The target is a response regulator from a Bacteroidota bacterium, possibly a single domain of that protein.

Target sequence: MKHKLVLLVDDDADNNFVNAWILKKEFAEEVEAKQSAQEAIEYLRQRSNLRLELPSVIFLDIRMPIMDGFAFLDEFEKLSSHVKENCKIVMLSSSFDKSDYNRAMDNSHVVKYINKPLTPEALNDIK

Starting nanobody binder, numbered sequentially rather than by an antibody scheme: QVQLVESGGGLVQAGDSLRLSCAASGRTDSILLMGWFRQAPGKERERVASILVSSGLTDYADSVKGRFTISRDNAKRTLYLQMNTLKPEDTAVYYCAAYSSSSRRYWGQGTQVTVSS

Structure prediction before any mutation:
Amino acid sequence: MKHKLVLLVDDDADNNFVNAWILKKEFAEEVEAKQSAQEAIEYLRQRSNLRLELPSVIFLDIRMPIMDGFAFLDEFEKLSSHVKENCKIVMLSSSFDKSDYNRAMDNSHVVKYINKPLTPEALNDIK
Amino acid sequence: QVQLVESGGGLVQAGDSLRLSCAASGRTDSILLMGWFRQAPGKERERVASILVSSGLTDYADSVKGRFTISRDNAKRTLYLQMNTLKPEDTAVYYCAAYSSSSRRYWGQGTQVTVSS
Repeated sequence: MKHKLVLLVDDDADNNFVNAWILKKEFAEEVEAKQSAQEAIEYLRQRSNLRLELPSVIFLDIRMPIMDGFAFLDEFEKLSSHVKENCKIVMLSSSFDKSDYNRAMDNSHVVKYINKPLTPEALNDIK
Repeated sequence: QVQLVESGGGLVQAGDSLRLSCAASGRTDSILLMGWFRQAPGKERERVASILVSSGLTDYADSVKGRFTISRDNAKRTLYLQMNTLKPEDTAVYYCAAYSSSSRRYWGQGTQVTVSS
């Protein structure tokens, strides 16, 4: 059963293009992509304020300019409880880093840490 | 491991068409996406167009949509960029790029396109 809406956050347009294609094929009916953490936070705030459907999963790149994935998590914590209760976070990394992994998985909203690019196998256990 | 060689750049006048080619060689079986970037003097390199190798789906920057067409000849392992209705602001070095299943990106050396008014 596919998710209705998911959010991709990655500053690289090609990462978003490839991963959105994989997600739409294997995981979600609709995929929204943002190229900055700032845009993604504002998107979530706006959808909550307008009582629109929230993305059930947020695929969040760690390395982004200005506001990285961990700074996104700090801002995400400030959002409404409605957003935080309905949006799960999956962190994306281009290479494994044990410190990043530990830091990501210590966050209660983060349900998984995946190396890029996304694969059907990596998506299989995300509910 | 992947080598990309661009060709077809040159000097043209506004309104002209130009076709760029990119020959790919080496270990190309892991390439998910190919594309074109460009860099004008004093500006950051920007994405122009991309094509998914498996599906042929394409994506374009807004500034070139409707004027540029990306395509690929699988048999020749060649990527093309057809540029129609060229404008002086299209003047840049154009780079072929390949994006692998390991998230590694490969770049060509670039070809100059200059559009005079």

All structures and outcomes below are computed predictions, and none has been tested by experiment.

The first candidate, L52→I, is called a much weaker binder than the starting design by the prediction. In the binder's CDR2, L52 packs against the target's helical residues F17 and W21, but with isoleucine no reliable complex emerges. The two side chains are equally large and nonpolar, so branching nearer the backbone may fit poorly among these particular neighbours. The starting design remains the running best.

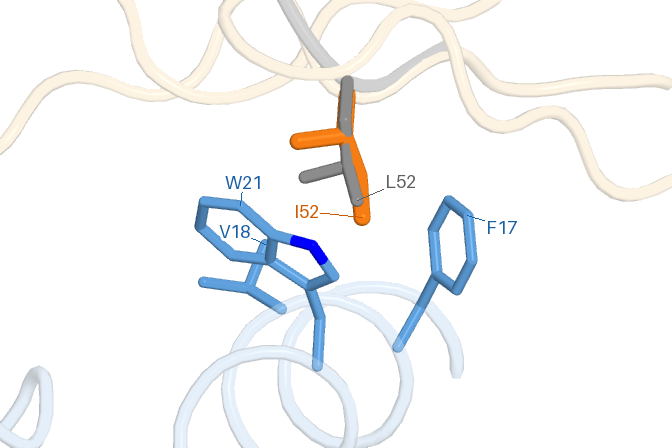
L52→I laid onto the earlier pose near target F17, V18 and W21, with the old side chain gray, the new one orange and target residues blue. These views use one predicted model apiece and draw its polar contacts as dashes; only those that persist from model to model count as bonds in the text.

Engineered into the running best, L32→N + L57→F is predicted to loosen binding severely. Binder L32, in CDR1, only grazes target V18 and P117, while L57, in CDR2, grazes target F17 and W21. The variant has no dependable pose. One swap makes a peripheral residue polar and the other adds bulk, and either could be responsible.

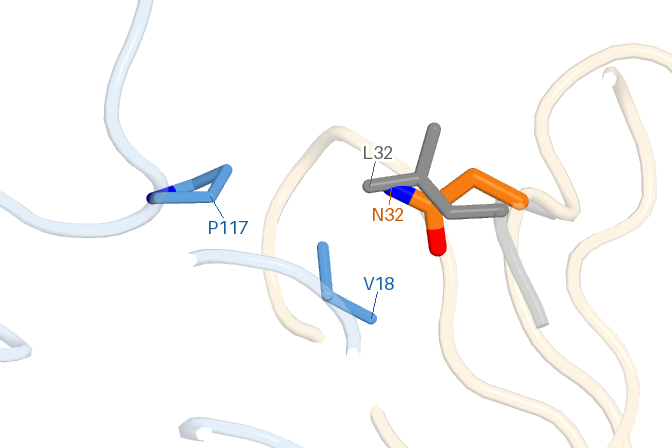
L32→N laid onto the earlier pose, with target V18 and P117.

There is reason to expect that S50→R + S55→L makes binding far weaker. Both positions lie in CDR2, where binder S50 hydrogen-bonds to target D14 and packs against F17, and S55 just reaches target W21. An arginine near an aspartate and a leucine near a tryptophan both seem chemically plausible, yet the model cannot place this binder with confidence. Each swap demands more room than serine does.

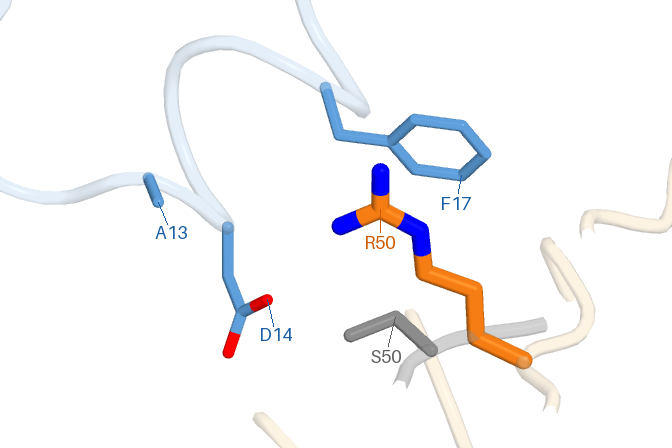
S50→R beside target A13, D14 and F17.

The S55→D variant is predicted to bind more tightly than the running best. Where the serine hardly met target W21, the aspartate forms a hydrogen bond with it, and neighbouring binder S54 now packs against the same residue. Tryptophan carries an NH donor on its ring, so a carboxylate at the edge of this aromatic patch plausibly anchors CDR2. This candidate becomes the running best.

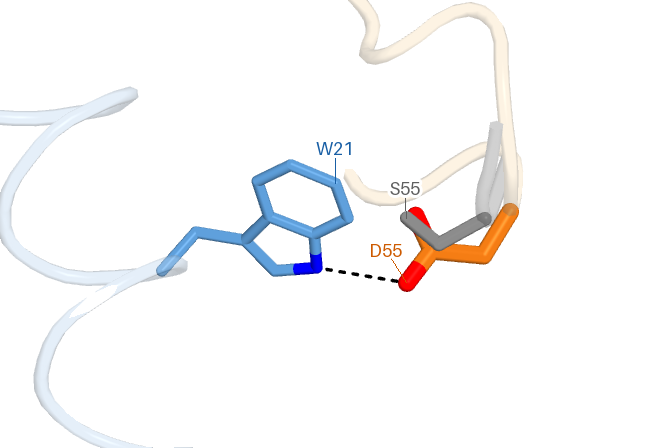
S55→D beside target W21.

For S100→D + R105→E, both in CDR3, predicted binding gets much worse. Binder S100 has no persistent contact with the target, but R105 forms salt bridges with target D12 and D14. After the swaps, no trustworthy pose remains. Replacing a positive charge with a negative one and adding another nearby probably repels this acidic patch, although the two effects cannot be separated.

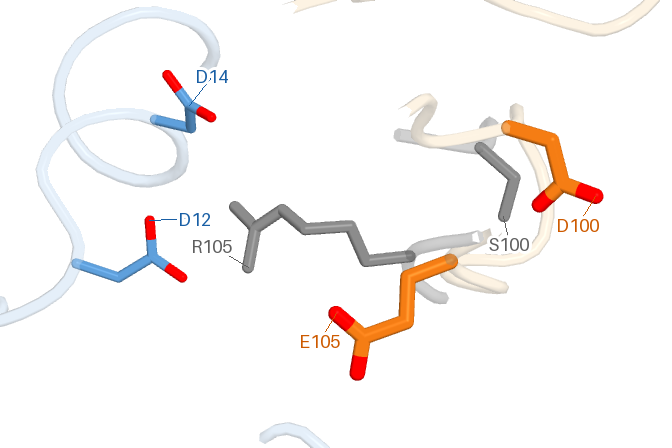
R105→E + S100→D laid onto the earlier pose, with target D12 and D14.

Swapping in L33→Y is expected to leave a far weaker binder. This CDR1 leucine sits centrally, packed against target D14, F17 and V18, and the tyrosine variant finds no settled binding position. A site already bordered so closely by the target helix may have no space for a larger, rigid ring and its hydroxyl.

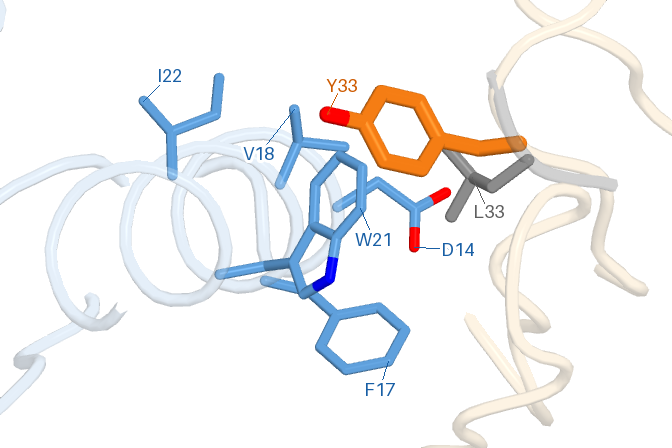
L33→Y laid onto the earlier pose, with target D14, F17, V18, W21 and I22.

For S50→R on its own, the computed call is much worse. The serine's hydrogen bond to target D14 and its packing against F17 give way to an uncertain pose. Arginine is thus enough to disrupt the modelled complex without the leucine that accompanied it earlier. The likely lesson is that a complementary charge is of little use where only a small side chain fits.

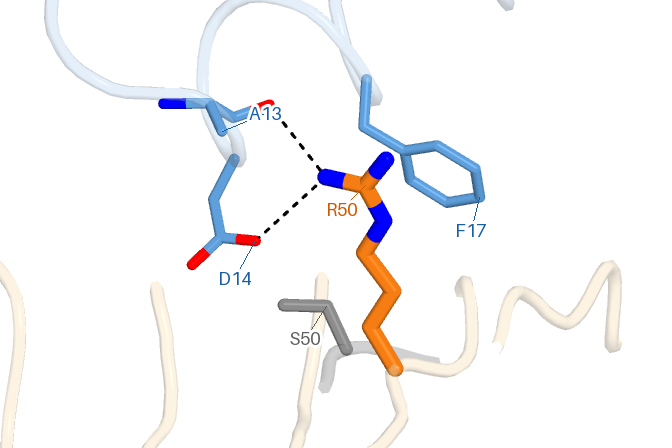
S50→R as a single swap, beside target A13, D14 and F17.

Introduced into the running best, S54→N + R105→L sharply loosens predicted binding. Binder S54 had been packing against target W21, and R105 had been pairing with target D12 and D14. The variant yields no credible complex. Leucine cannot form salt bridges, which is a natural explanation, but the larger residue at 54 may also contribute.

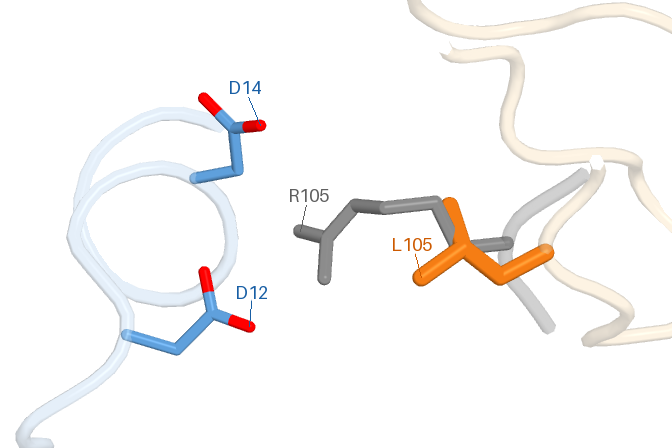
R105→L laid onto the earlier pose, with target D12 and D14.

The prediction suggests that L52→V + S101→R makes binding weaker. Binder V52 still packs against target F17 and W21, and R101, in CDR3, only brushes target P117, as the serine did. Elsewhere in the binder, L57 gains packing on F17 while S54 loses its packing on W21. The shorter valine may let CDR2 settle differently, but these small contact changes do not clearly explain the decline.

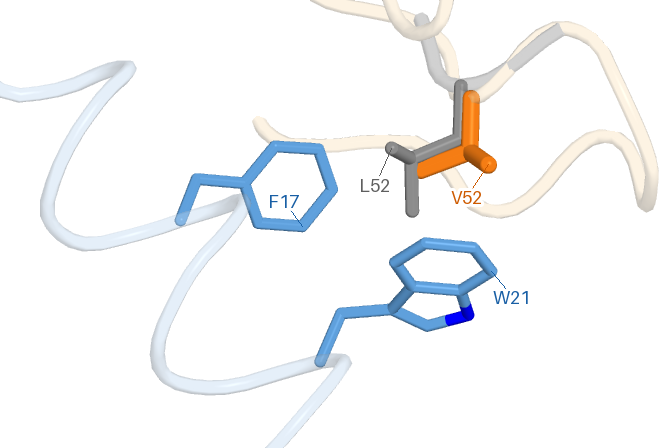
L52→V beside target F17 and W21.

The D55→S + L57→S variant is modelled as binding far less tightly than the running best. It gives up the hydrogen bond from binder D55 to target W21, along with the light contact of L57 with target F17 and W21, and no convincing pose is found. Since the first swap simply restores the original serine, this candidate amounts to the starting design with S57, a setting in which that residue appears poorly tolerated.

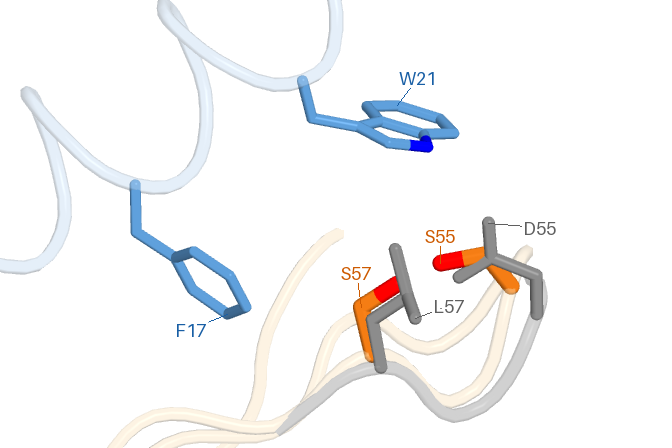
L57→S + D55→S laid onto the earlier pose, with target F17 and W21.

When it comes to L32→S, expected binding drops steeply. Binder L32 makes only a glancing contact with target V18, yet the serine variant cannot be placed reliably. So slight a contact does not account for the loss. Both polar replacements tried here appear in much poorer candidates, which suggests that the leucine may support the shape of CDR1 or shelter the neighbouring nonpolar surface.

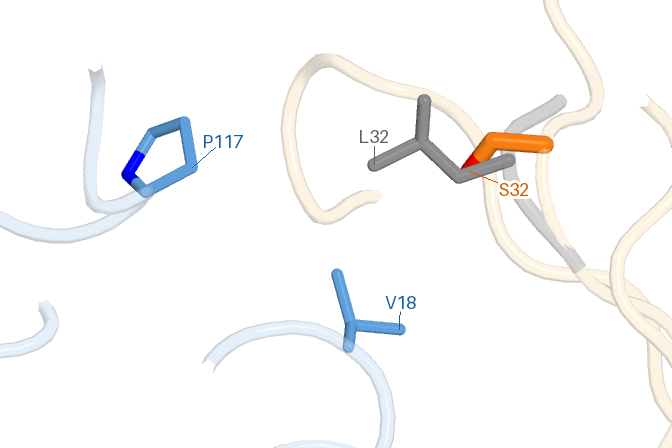
L32→S beside target V18 and P117.

Swapping in Y99→R + S103→Q, both in CDR3, is predicted to give a stronger binder. Binder Y99 packed against target D14 and V18 and hydrogen-bonded to N15. Arginine gives up that packing, keeps a hydrogen bond to N15 and adds a salt bridge to target D12. Binder Q103 packs against target P117, whereas the serine only skimmed K116 and P117. Meanwhile, binder R105 loses its bridge to D14 and S54 its packing on W21. Added positive charge by the acidic patch and longer reach toward the proline could each help, so the credit belongs to the pair. This candidate becomes the running best.

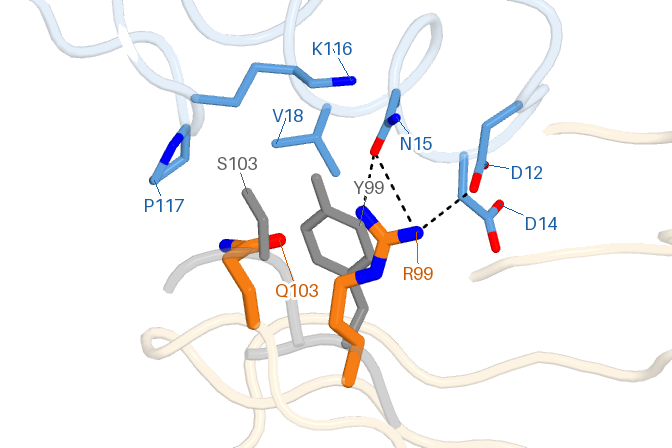
Y99→R + S103→Q among target D12, D14, N15, V18, K116 and P117.

The predicted verdict on D59→I is much worse. Binder D59, at the end of CDR2, packs against target F17, so a nonpolar replacement might seem suitable, but the variant has no well-defined pose. The contact alone does not explain this. The aspartate may help organize nearby binder residues, or the branched isoleucine may simply fit badly.

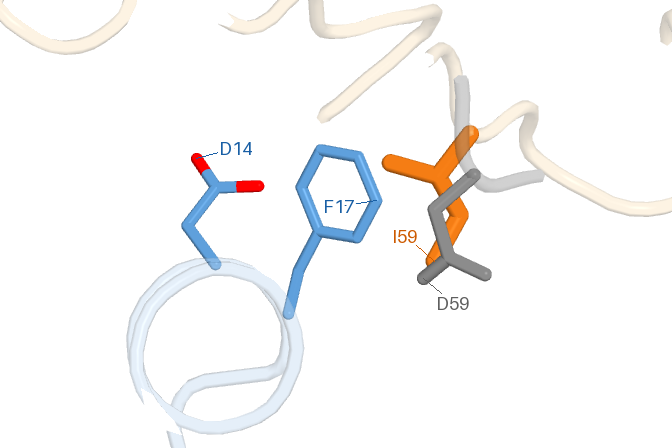
D59→I beside target D14 and F17.

Built into the running best, L57→F + R105→H is expected to weaken binding greatly. Binder F57 packs against target W21, which the leucine only grazed, and D55 gains packing there too. However, H105 makes no lasting target contact, so the arginine's salt bridge to target D12 disappears. Histidine is shorter and mostly uncharged at neutral pH. All three replacements of R105 accompany large losses, which points to its importance, although none is tested alone.

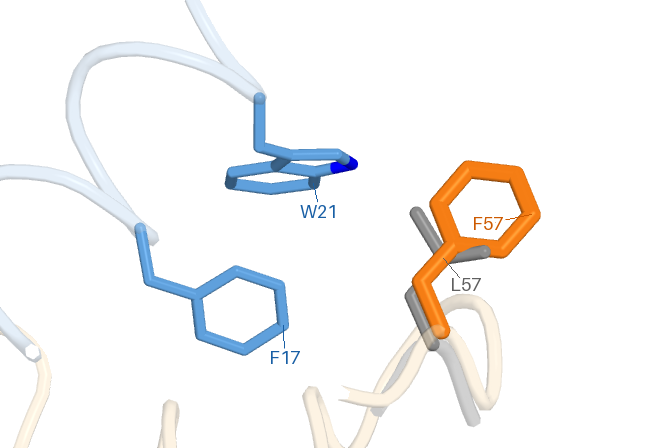
L57→F beside target F17 and W21.

There are grounds to expect that L52→P + L57→Q makes binding much weaker. Binder P52 retains only a faint contact with target W21 in place of the leucine's packing on F17 and W21, and Q57 merely brushes F17. Binder D55 loses its hydrogen bond to W21, and the framework residue R47 loses its packing on target A13. In CDR3, R99 gains packing on target V18 and Q103 a hydrogen bond to target N19, evidently without compensating. Proline constrains the backbone and offers less nonpolar reach, which could loosen the hold of CDR2.

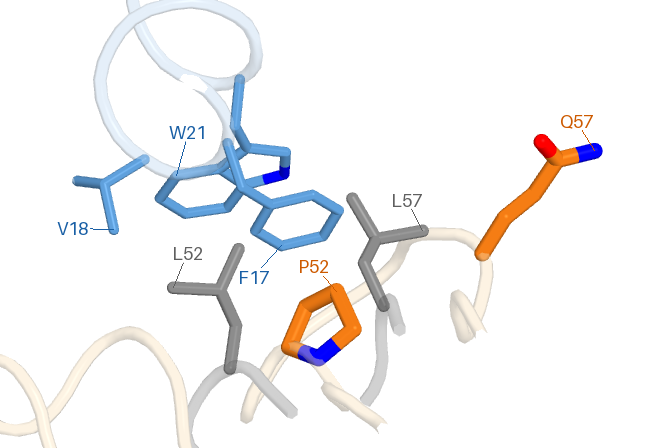
L52→P + L57→Q beside target F17, V18 and W21.

The L57→S + R99→Y variant is computed to bind much less tightly than the running best. The restored tyrosine hydrogen-bonds to target N15 and packs against V18 but lacks the arginine's bridge to D12, while binder R105 regains its bridge to target D14. Binder S57 hardly reaches target F17, and D55 again loses its hydrogen bond to W21. The loss could therefore arise in CDR2, CDR3 or both.

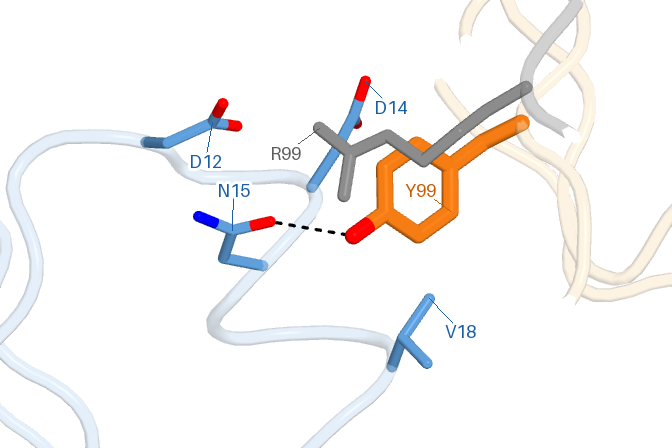
R99→Y beside target D12, D14, N15 and V18.

With L52→I + L57→S, predicted binding gets better. Binder I52 preserves packing against target F17 and W21, S57 packs against F17 where the leucine only grazed it, and D55 adds packing to its hydrogen bond with W21. Binder R99 loses its salt bridge to target D12. Both swaps appeared earlier in much weaker candidates, so their value depends on context. A smaller residue at 57 may accommodate the branched isoleucine, though the presence of D55, R99 and Q103 could matter as well. This candidate becomes the running best.

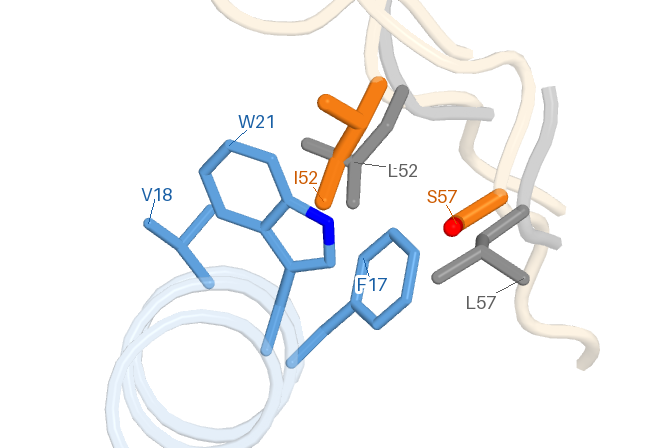
L52→I + L57→S beside target F17, V18 and W21.

The best design overall is this last one, carrying L52→I + S55→D + L57→S + Y99→R + S103→Q. Its interface is modelled with confidence, and its predicted binding is far better than that of the starting design.

Final sequence: QVQLVESGGGLVQAGDSLRLSCAASGRTDSILLMGWFRQAPGKERERVASIIVSDGSTDYADSVKGRFTISRDNAKRTLYLQMNTLKPEDTAVYYCAARSSSQRRYWGQGTQVTVSS

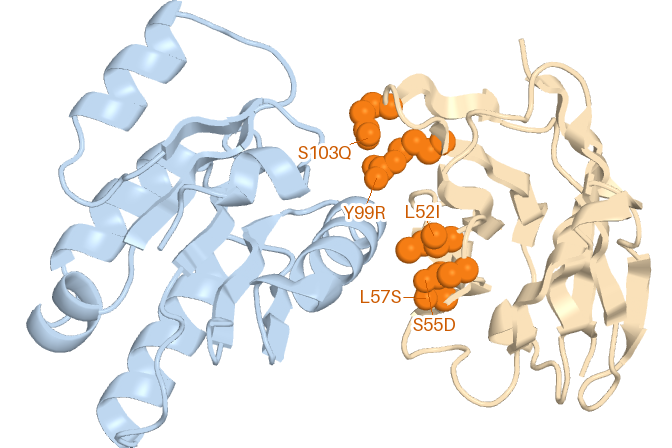
The whole final complex, with the target pale blue, the binder pale orange and the side chains that differ from the start as orange spheres.

The predictions favor a binder that fits closely around the target's helical F17, V18 and W21. Leucines at binder positions 32 and 33 cover V18, with L33 also meeting D14 and F17. An aliphatic residue at 52 spans F17 and W21, and an aspartate at 55 hydrogen-bonds to W21. Isoleucine at 52 and serine at 57 are favored together in the final setting, with S57 and D59 both resting against F17.

The target's acidic patch favors positive charges and hydrogen-bond donors in particular places. Binder R47 pairs with D14 and packs against A13, the small S50 hydrogen-bonds to D14, and R105 pairs with D12. Binder R99 and Q103, favored as a pair, reach target N15 and P117 respectively.

The predictions argue against tyrosine at binder position 33, arginine at 50, polar residues at 32 and isoleucine at 59. On the less direct evidence of paired swaps, they also discourage proline at 52, replacing R105 and adding negative charge to CDR3. Even lightly contacting residues can matter, and neighbouring swaps in CDR2 are best judged in combination.